# Side-chain swaps in an antibody against an Acinetobacter transposase

The target was an Acinetobacter transposase, possibly a single domain of it: MSKRHILKEVNAKSMCGMEIVVEQIFENTLEKNLTSAEIEQNWLPLSKIVISDKVINLDQDNTFAHPRTGKVFKVLNS

The starting binder was an antibody Fv: VH: QVKLVESGGGVVQPGRSLRLSCEASGFTISDHNMHWVRQAPGKGLEWVAVIIWNGGRTYYADSVKGRFTISRDNSKNTVFMQMDSLRAEDTAVYYCHRFQRGIGGAFDYWGQGTLVTVSS VL: DIQMTQSPSTLSASVGDRVTITCRASQFIDIKLAWYQQKPGKAPKLLIYKASRLYSGVPSRFSGSGSETHFTLTISSLQPDDVATYYCQEAYFSTRTFGQGTKVEIK

Predicted structure:
Amino acid sequence: MSKRHILKEVNAKSMCGMEIVVEQIFENTLEKNLTSAEIEQNWLPLSKIVISDKVINLDQDNTFAHPRTGKVFKVLNS
Amino acid sequence: QVKLVESGGGVVQPGRSLRLSCEASGFTISDHNMHWVRQAPGKGLEWVAVIIWNGGRTYYADSVKGRFTISRDNSKNTVFMQMDSLRAEDTAVYYCHRFQRGIGGAFDYWGQGTLVTVSS
Amino acid sequence: DIQMTQSPSTLSASVGDRVTITCRASQFIDIKLAWYQQKPGKAPKLLIYKASRLYSGVPSRFSGSGSETHFTLTISSLQPDDVATYYCQEAYFSTRTFGQGTKVEIK
């Protein structure tokens, strides 16, 4: 099986309510008989985001510290 | 090739409603945040609204909050904006946009837009 | 709410001049800044993304720099084709705020 990765824009929220946009890595395993709709439904979020071309791991609570500011954010909708 | 075609603009009286559509081709909107941006005649660009790729969250500029509703139908590859309680200051050309991966959230494609004129 | 302030509002220069436009954010936005060019009667087009990256097809006389809250767009040698209004835009927050624009004219 081959795996594909894409970046999707996600929102992240700090404790003080600041909402920012970051890119999260999504993974899909392509199978030959999938339609375009089935492929789209199979995108699953990894616990990894990208900021300034660097991969940052999310904690088990779906949180990260911003590498430039140290502020803690929680990724929303994933 | 990427295209975004805005439609549904027109001339309406204050207090009335319009529904804008944005049909995408050359990509599927299902994994993109989609935005509306407007420009009043002779004025600058103003961001209006966004709907997140899975449809779970929407955000609005304060100037339109409570009056405009952004929505999406991924099966039609189309974004909508319902504009209620229209005011003269809503007169503008309206553009829709996508988030493009790898360009840091910039808007890489601009269509022709659709003109909304709110006047008595 | 974030404010994006461009300066100057209008800039008049001669062909061949080096032109610099600034954009200031009222809050930290990392390098999440884009620059757009808009000619009269046309939709804007993307010039610079991530503060300093040149978009495909944009002439190399355009460049961008800056980070955090202070950004510049530079045209190394102004051409007649560069007469336009230029906008910055932050892409850091869930809302995307534009600067008010800078109109560039030829003397």

All structures and outcomes here were computed predictions, not measurements. Residues are numbered sequentially along each chain, not by an antibody scheme.

In the starting model, the heavy chain covered the target strand around Lys8, Glu9 and Asn11. The light chain paired backbone to backbone with target Glu19 and Val21 and reached the loops carrying Asp53 and Arg68. Both chains met at target Glu9. Each variant was made from the best design so far, called the parent, and compared with it.

## Heavy-chain serine 30 to alanine and tyrosine 59 to tryptophan; light-chain isoleucine 31 to arginine and tyrosine 92 to phenylalanine

Together, these swaps were expected to reduce affinity sharply. In the parent, heavy-chain Ser30 and Tyr59 hydrogen-bonded to target Glu40 and Glu19, respectively, and both lost their hydroxyls. Light-chain Tyr92 had rested on target Ile20, while light-chain Ile31 had grazed target Arg68, which might repel another arginine. The variant could not be placed reliably, leaving the cause open.

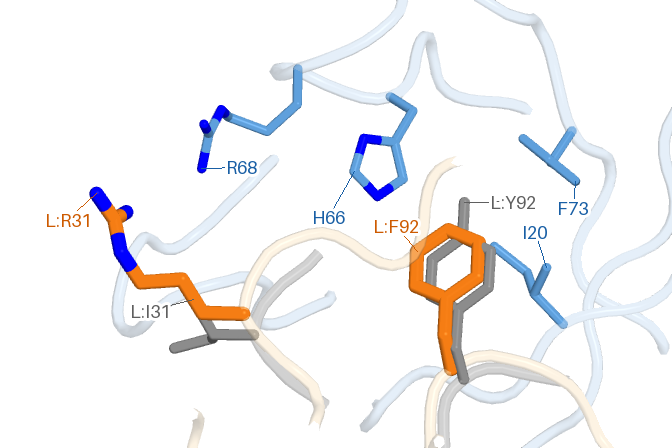
Light-chain tyrosine 92 to phenylalanine and isoleucine 31 to arginine near target Ile20 and Arg68, with old side chains gray, new ones orange and target residues blue. Throughout, dashed lines are the polar contacts of just the one model drawn; the text follows the consensus of the predictions, so the two can differ.

## Heavy-chain arginine 57 to glutamate

This charge reversal in CDR-H2 was expected to reduce affinity greatly. The arginine had lain against target Leu76, and the variant gave no dependable binding geometry. Glutamate offers less chain to pack against a leucine, and its charge may have suited this region poorly.

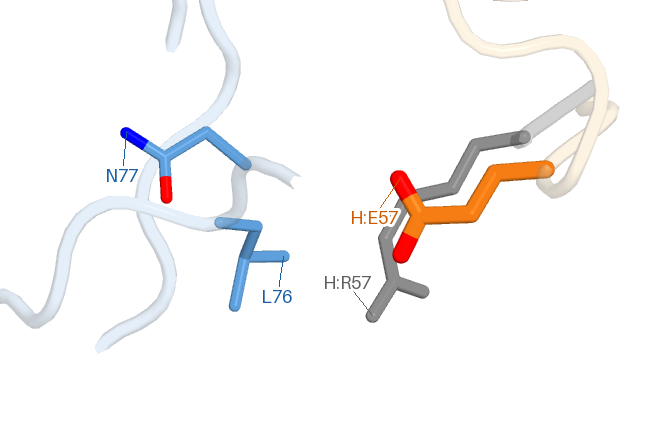
Heavy-chain arginine 57 to glutamate beside target Leu76 and Asn77.

## Heavy-chain serine 30 to aspartate

Predicted affinity was about the same with aspartate, so the parent stayed. Serine had hydrogen-bonded to target Glu40, whereas aspartate hardly reached it, suggesting that this bond contributed little.

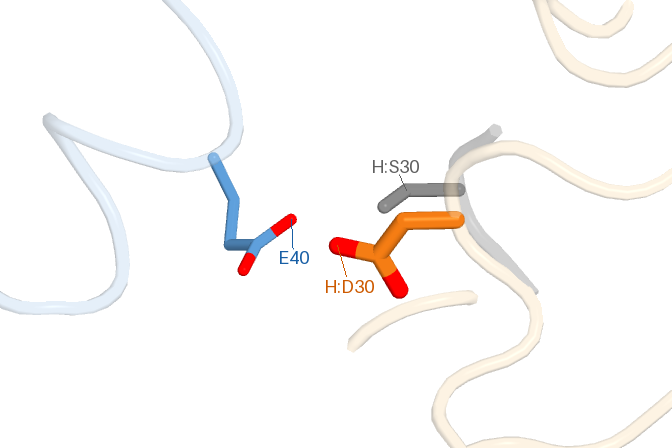
Heavy-chain serine 30 to aspartate beside target Glu40.

## Heavy-chain aspartate 31 to asparagine and asparagine 33 to threonine; light-chain aspartate 30 to arginine and tyrosine 92 to glycine

A large reduction in affinity was expected, and no trustworthy complex emerged. Replacing heavy-chain Asp31 removed a like charge near target Glu40, but the other swaps put useful contacts at risk. Heavy-chain Asn33 had bonded to target Glu9, light-chain Tyr92 had covered target Ile20, and light-chain Asp30 had formed a salt bridge with target Arg68. Arginine there could have turned attraction into repulsion.

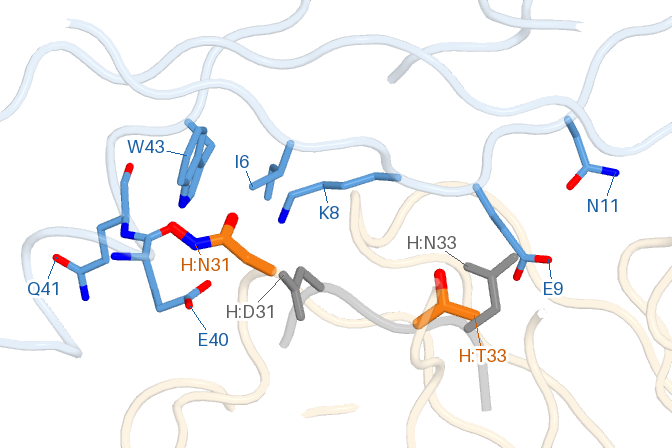
Heavy-chain aspartate 31 to asparagine and asparagine 33 to threonine near target Lys8, Glu9 and Glu40.

## Heavy-chain arginine 101 to glycine

Removing this CDR-H3 side chain was expected to enhance affinity greatly, and the variant became the parent. Arginine had pressed against target Ile6 and Leu7, while glycine only brushed Leu7 and Glu23. Heavy-chain Asp31 now packed against target Ile6 and light-chain Asp30 against target His66, although heavy-chain Tyr59 lost its packing with target Asn11. The arginine had perhaps hindered seating despite its contacts, or glycine may have allowed a better loop shape.

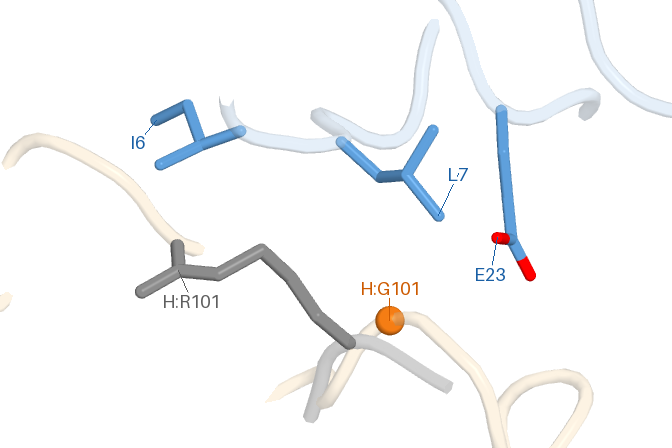
Heavy-chain arginine 101 to glycine near target Ile6, Leu7 and Glu23.

## Heavy-chain aspartate 31 to methionine, tryptophan 53 to tyrosine and tyrosine 59 to histidine; light-chain aspartate 30 to leucine

This combination was expected to reduce affinity steeply. With no reliable pose, only the old contacts offered clues. The hydrophobic replacements could not keep the salt bridges from heavy-chain Asp31 to target Lys8 or from light-chain Asp30 to target Arg68. Also at risk were hydrogen bonds from heavy-chain Trp53 to the target Glu9 backbone and from heavy-chain Tyr59 to target Asn11 and Glu19.

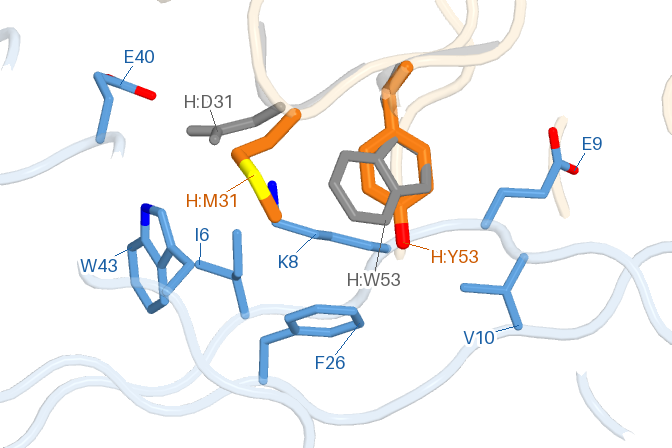
Heavy-chain tryptophan 53 to tyrosine and aspartate 31 to methionine, overlaid on the parent's pose near target Lys8, Glu9 and Phe26.

## Heavy-chain glycine 102 to leucine

Leucine here was expected to reduce affinity substantially. Glycine had skimmed target Leu7 and Glu23, and leucine found no lasting contact. So small a contact change did not explain the result, though altered loop shape might.

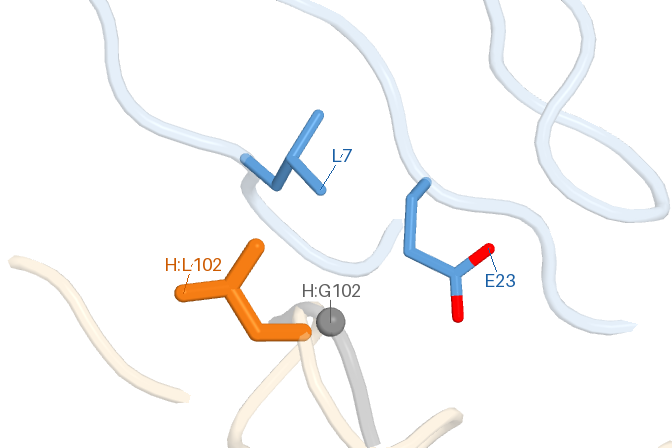
Heavy-chain glycine 102 to leucine near target Leu7 and Glu23.

## Heavy-chain phenylalanine 99 to tyrosine, glycine 101 to valine and glycine 102 to serine; light-chain phenylalanine 28 to tryptophan

Expected affinity fell far below the parent's. Heavy-chain Tyr99 gained a hydrogen bond to target Glu23, and heavy-chain Val101 packed against target Leu7, Lys8 and Glu23. However, light-chain Trp28 missed target Thr69, and the two packing contacts that had arrived with heavy-chain Gly101 disappeared. Filling out CDR-H3 may have unsettled the wider fit, although no swap was isolated.

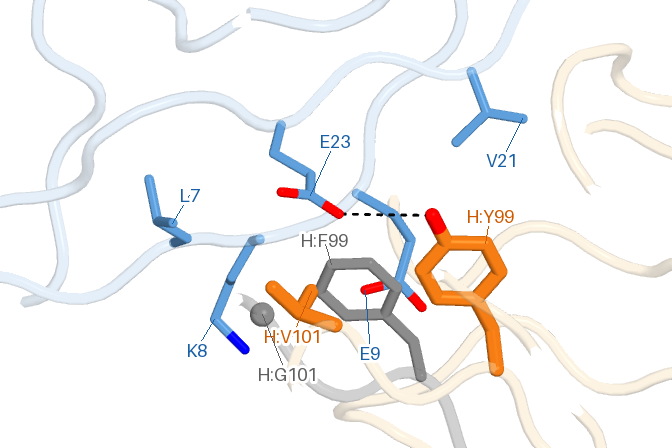
Heavy-chain phenylalanine 99 to tyrosine and glycine 101 to valine near target Leu7, Glu9 and Glu23.

## Heavy-chain glycine 101 to serine

This swap was expected to reduce affinity. Serine packed against target Leu7, which glycine had only brushed, but heavy-chain Phe99 lost its packing with target Lys8. Since even a small side chain was unfavorable, the position seemed to need glycine's compactness or backbone freedom.

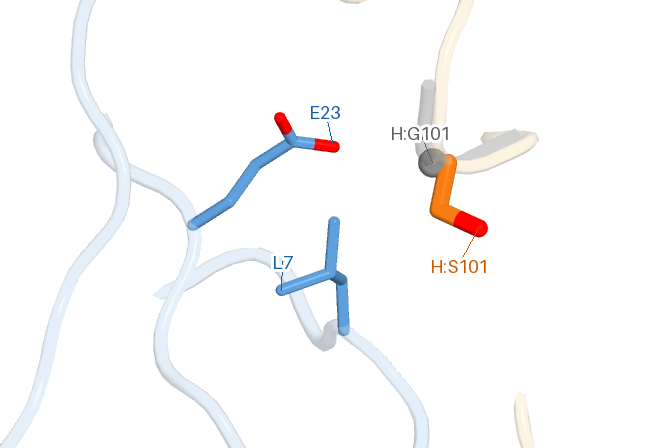
Heavy-chain glycine 101 to serine near target Leu7 and Glu23.

## Heavy-chain phenylalanine 107 to glutamate

Glutamate at this CDR-H3 position was expected to enhance affinity and was carried forward. Neither residue held a steady target contact, so the effect was probably indirect. Heavy-chain Ile103 gained packing with target Ile6, and light-chain Lys32 bonded to the target Val21 backbone. Heavy-chain Tyr59 traded its hydrogen bond to target Asn11 for packing, while heavy-chain Asp31 lost its packing with target Ile6 and its salt bridge to Lys8.

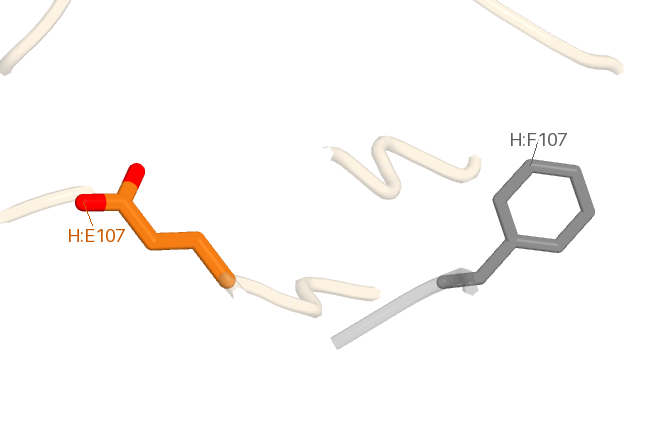
Heavy-chain phenylalanine 107 to glutamate, with the old binder overlaid on the new pose and no target residue close enough to draw.

## Heavy-chain isoleucine 29 to valine, isoleucine 52 to arginine, asparagine 54 to serine and glycine 101 to arginine

These swaps were expected to reduce affinity severely. Heavy-chain Val29 stayed off the target, while heavy-chain Ser54 made a backbone hydrogen bond with target Asn77. Heavy-chain Arg52 formed a salt bridge with target Glu9, as heavy-chain Arg101 did with target Glu23 and Asp53. Yet light-chain Ser94 lost its backbone pairing and packing with target Glu19. The new charge pairs apparently could not offset a poorer fit, consistent with the earlier preference for glycine at heavy-chain position 101.

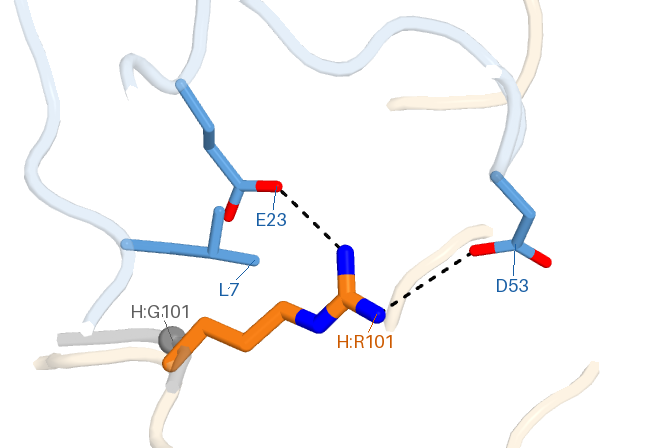
Heavy-chain glycine 101 to arginine near target Leu7, Glu23 and Asp53.

## Heavy-chain asparagine 54 to glutamine

The longer amide was expected to leave affinity essentially unchanged and was not adopted. Asparagine had grazed target Val10 and Ser78. Glutamine reached far enough to pack against Ser78, but touching this terminal residue seemed worth little alone.

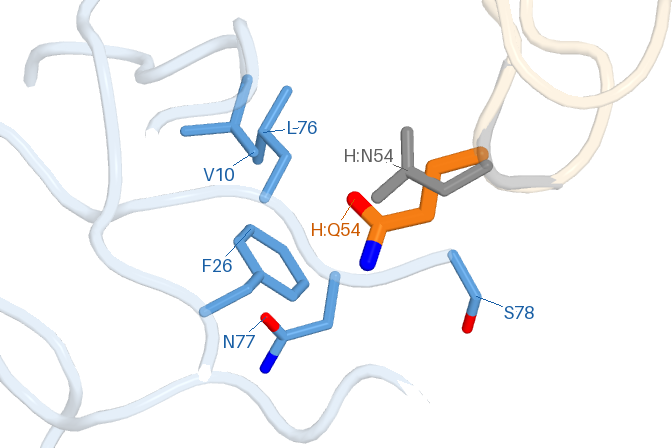
Heavy-chain asparagine 54 to glutamine near target Val10 and Ser78.

## Heavy-chain glycine 102 to leucine, with Glu107 present

This time the swap left predicted affinity about level, and the parent stayed. Neither residue contacted the target steadily, though light-chain Ile31 gained packing with target Ser52. The same swap had been very costly alongside heavy-chain Phe107, suggesting that Glu107 had changed what the loop could accommodate.

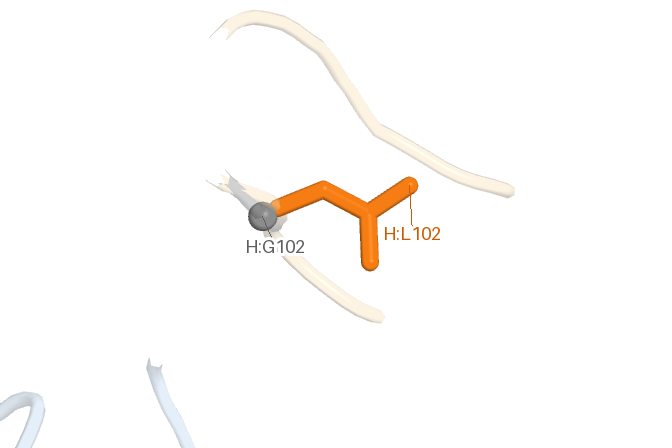
Heavy-chain glycine 102 to leucine, with no target residue close enough to draw.

## Heavy-chain tryptophan 53 to tyrosine; light-chain isoleucine 31 to threonine, arginine 53 to proline and tyrosine 92 to glutamate

Much lower affinity was expected from this set. Heavy-chain Tyr53 still lay against target Lys8 and Phe26 but lacked tryptophan's bond to the Glu9 backbone. Light-chain Pro53 gave up the salt bridge to target Asp53 and may have strained CDR-L2. Light-chain Thr31 and Glu92 kept their predecessors' contacts, although the latter put a charge against hydrophobic target Ile20. These possible costs could not be separated.

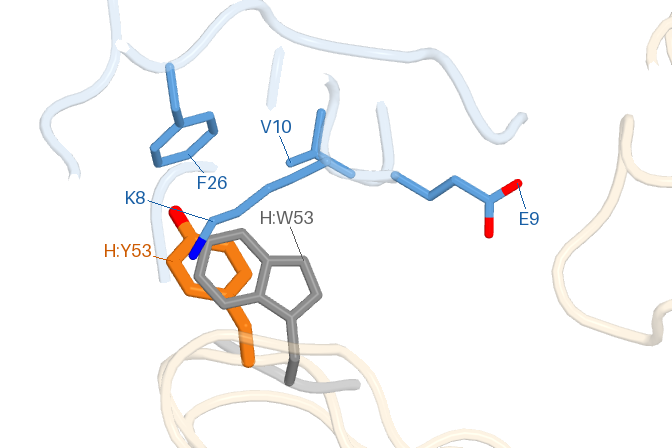
Heavy-chain tryptophan 53 to tyrosine near target Lys8, Glu9 and Phe26.

## Heavy-chain isoleucine 52 to valine and arginine 57 to glycine; light-chain phenylalanine 28 to serine and serine 94 to leucine

The variant was expected to have greatly reduced affinity. Heavy-chain Val52 still only grazed target Asn11, but heavy-chain Gly57 lost target Leu76 and Ser78, and light-chain Ser28 lost target His66, Arg68 and Thr69. Light-chain Leu94 offered only packing where serine had hydrogen-bonded to target Asn11, Glu19 and Ile20. Losses at three patches probably added up.

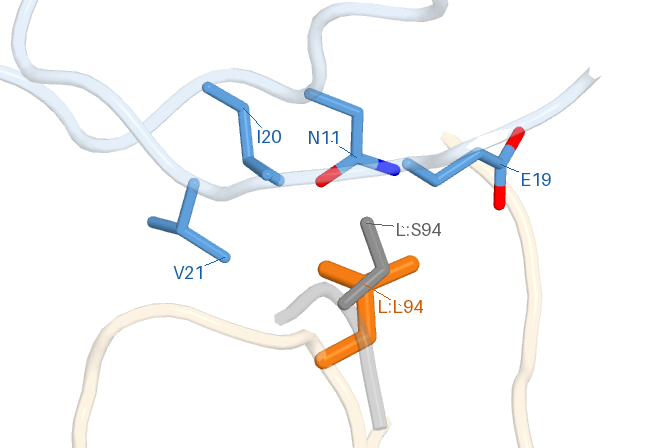
Light-chain serine 94 to leucine near target Asn11, Glu19, Ile20 and Val21.

## Heavy-chain isoleucine 52 to asparagine, asparagine 54 to glutamine and glycine 102 to leucine; light-chain tyrosine 92 to phenylalanine

Together, these swaps were expected to enhance affinity, and all four entered the parent. Heavy-chain Asn52 hydrogen-bonded to the target Ser78 backbone, whereas isoleucine had merely brushed target Asn11. Heavy-chain Gln54 and Arg57 both packed against that serine, and heavy-chain Asp31 regained its salt bridge with target Lys8. Heavy-chain Leu102 lightly touched target Leu7. Light-chain Phe92 preserved the contacts with target Ile20 and Val21 without a hydroxyl.

Because heavy-chain Gln54 and Leu102 had each been neutral on the same parent, Asn52 was a plausible contributor. It was never tested alone, so light-chain Phe92 or a joint effect remained possible.

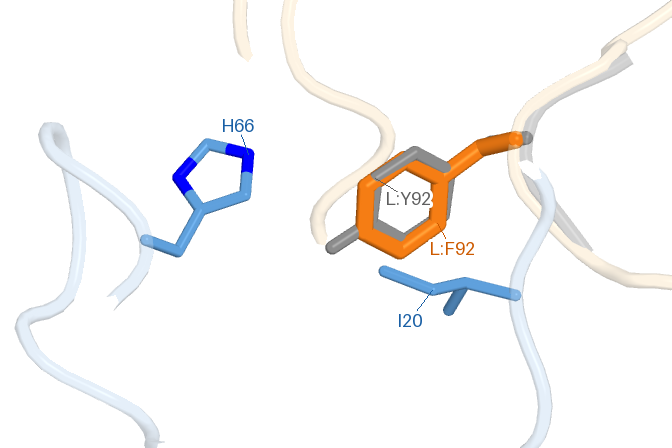
Light-chain tyrosine 92 to phenylalanine near target Ile20 and His66.

## Light-chain arginine 96 to tyrosine

Tyrosine at this CDR-L3 position was expected to reduce affinity. It replaced a salt bridge to target Glu9 with a hydrogen bond. Light-chain Ser94 also lost its backbone pairing with target Glu19, and heavy-chain Asp31 its salt bridge to target Lys8. Target Glu9 appeared to prefer a positive partner here.

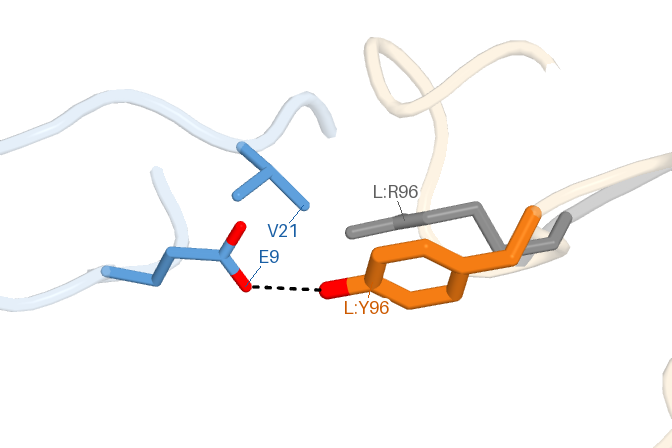
Light-chain arginine 96 to tyrosine near target Glu9 and Val21.

## Light-chain arginine 53 to lysine

No appreciable change in affinity was expected, and arginine was retained. Lysine kept the salt bridge to target Asp53, suggesting that either positive side chain could serve.

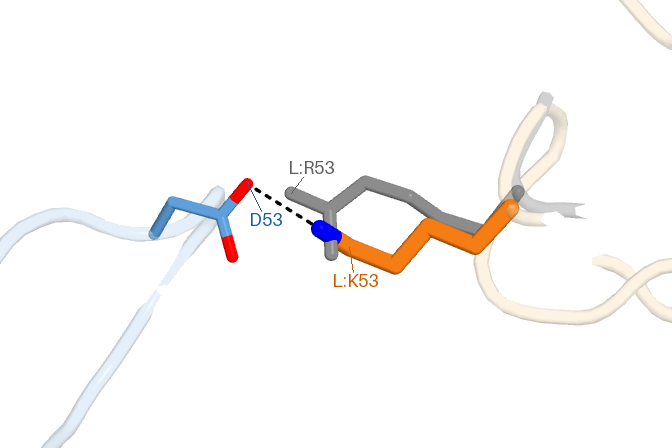
Light-chain arginine 53 to lysine beside target Asp53.

## The final design

The best design carried heavy-chain Asn52, Gln54, Gly101, Leu102 and Glu107 with light-chain Phe92. Together these swaps were expected to enhance affinity greatly over the start, and the interface was modelled with confidence.

Its sequence was: VH: QVKLVESGGGVVQPGRSLRLSCEASGFTISDHNMHWVRQAPGKGLEWVAVINWQGGRTYYADSVKGRFTISRDNSKNTVFMQMDSLRAEDTAVYYCHRFQGLIGGAEDYWGQGTLVTVSS VL: DIQMTQSPSTLSASVGDRVTITCRASQFIDIKLAWYQQKPGKAPKLLIYKASRLYSGVPSRFSGSGSETHFTLTISSLQPDDVATYYCQEAFFSTRTFGQGTKVEIK

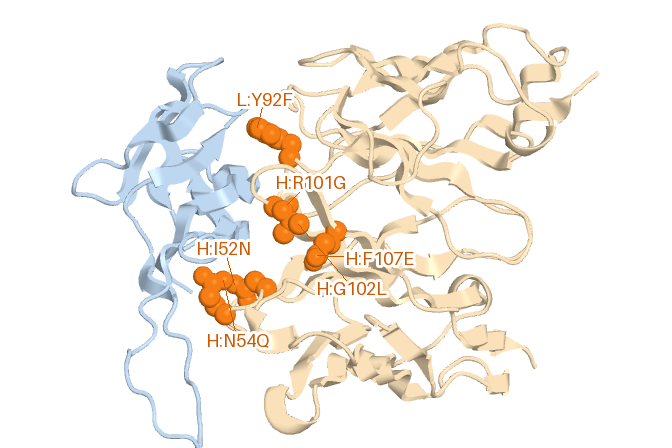
The final complex, with the target pale blue, the binder pale orange and side chains that differ from the start as orange spheres.

## What the predictions favored against this target

Along the target strand from Leu7 to Asn11, the predictions favored matched charges and hydrogen bonds. Target Glu9 was best served by a positive residue at light-chain position 96, alongside heavy-chain Asn33 and Trp53. Along target Met18 to Val21, the best design used aromatic rings at light-chain positions 92 and 93, a small polar serine at 94, and heavy-chain Tyr59.

Around the edges, the favored design placed heavy-chain Arg57 and amides at 52 and 54 by the target's C-terminal residues. It set light-chain Phe28 against target His66, Arg68 and Thr69, and offered target Asp53 a positive residue at light-chain position 53. Many of these positions were changed only in groups, so their individual importance remained uncertain.

In heavy-chain CDR-H3, the predictions favored glycine at 101 and glutamate over phenylalanine at 107, with leucine at 102 tolerated only once that glutamate was present. They argued against side chains at heavy-chain position 101, an acid at heavy-chain position 57, loss of the charge at light-chain position 96, and new contacts gained at the expense of backbone pairing with the target.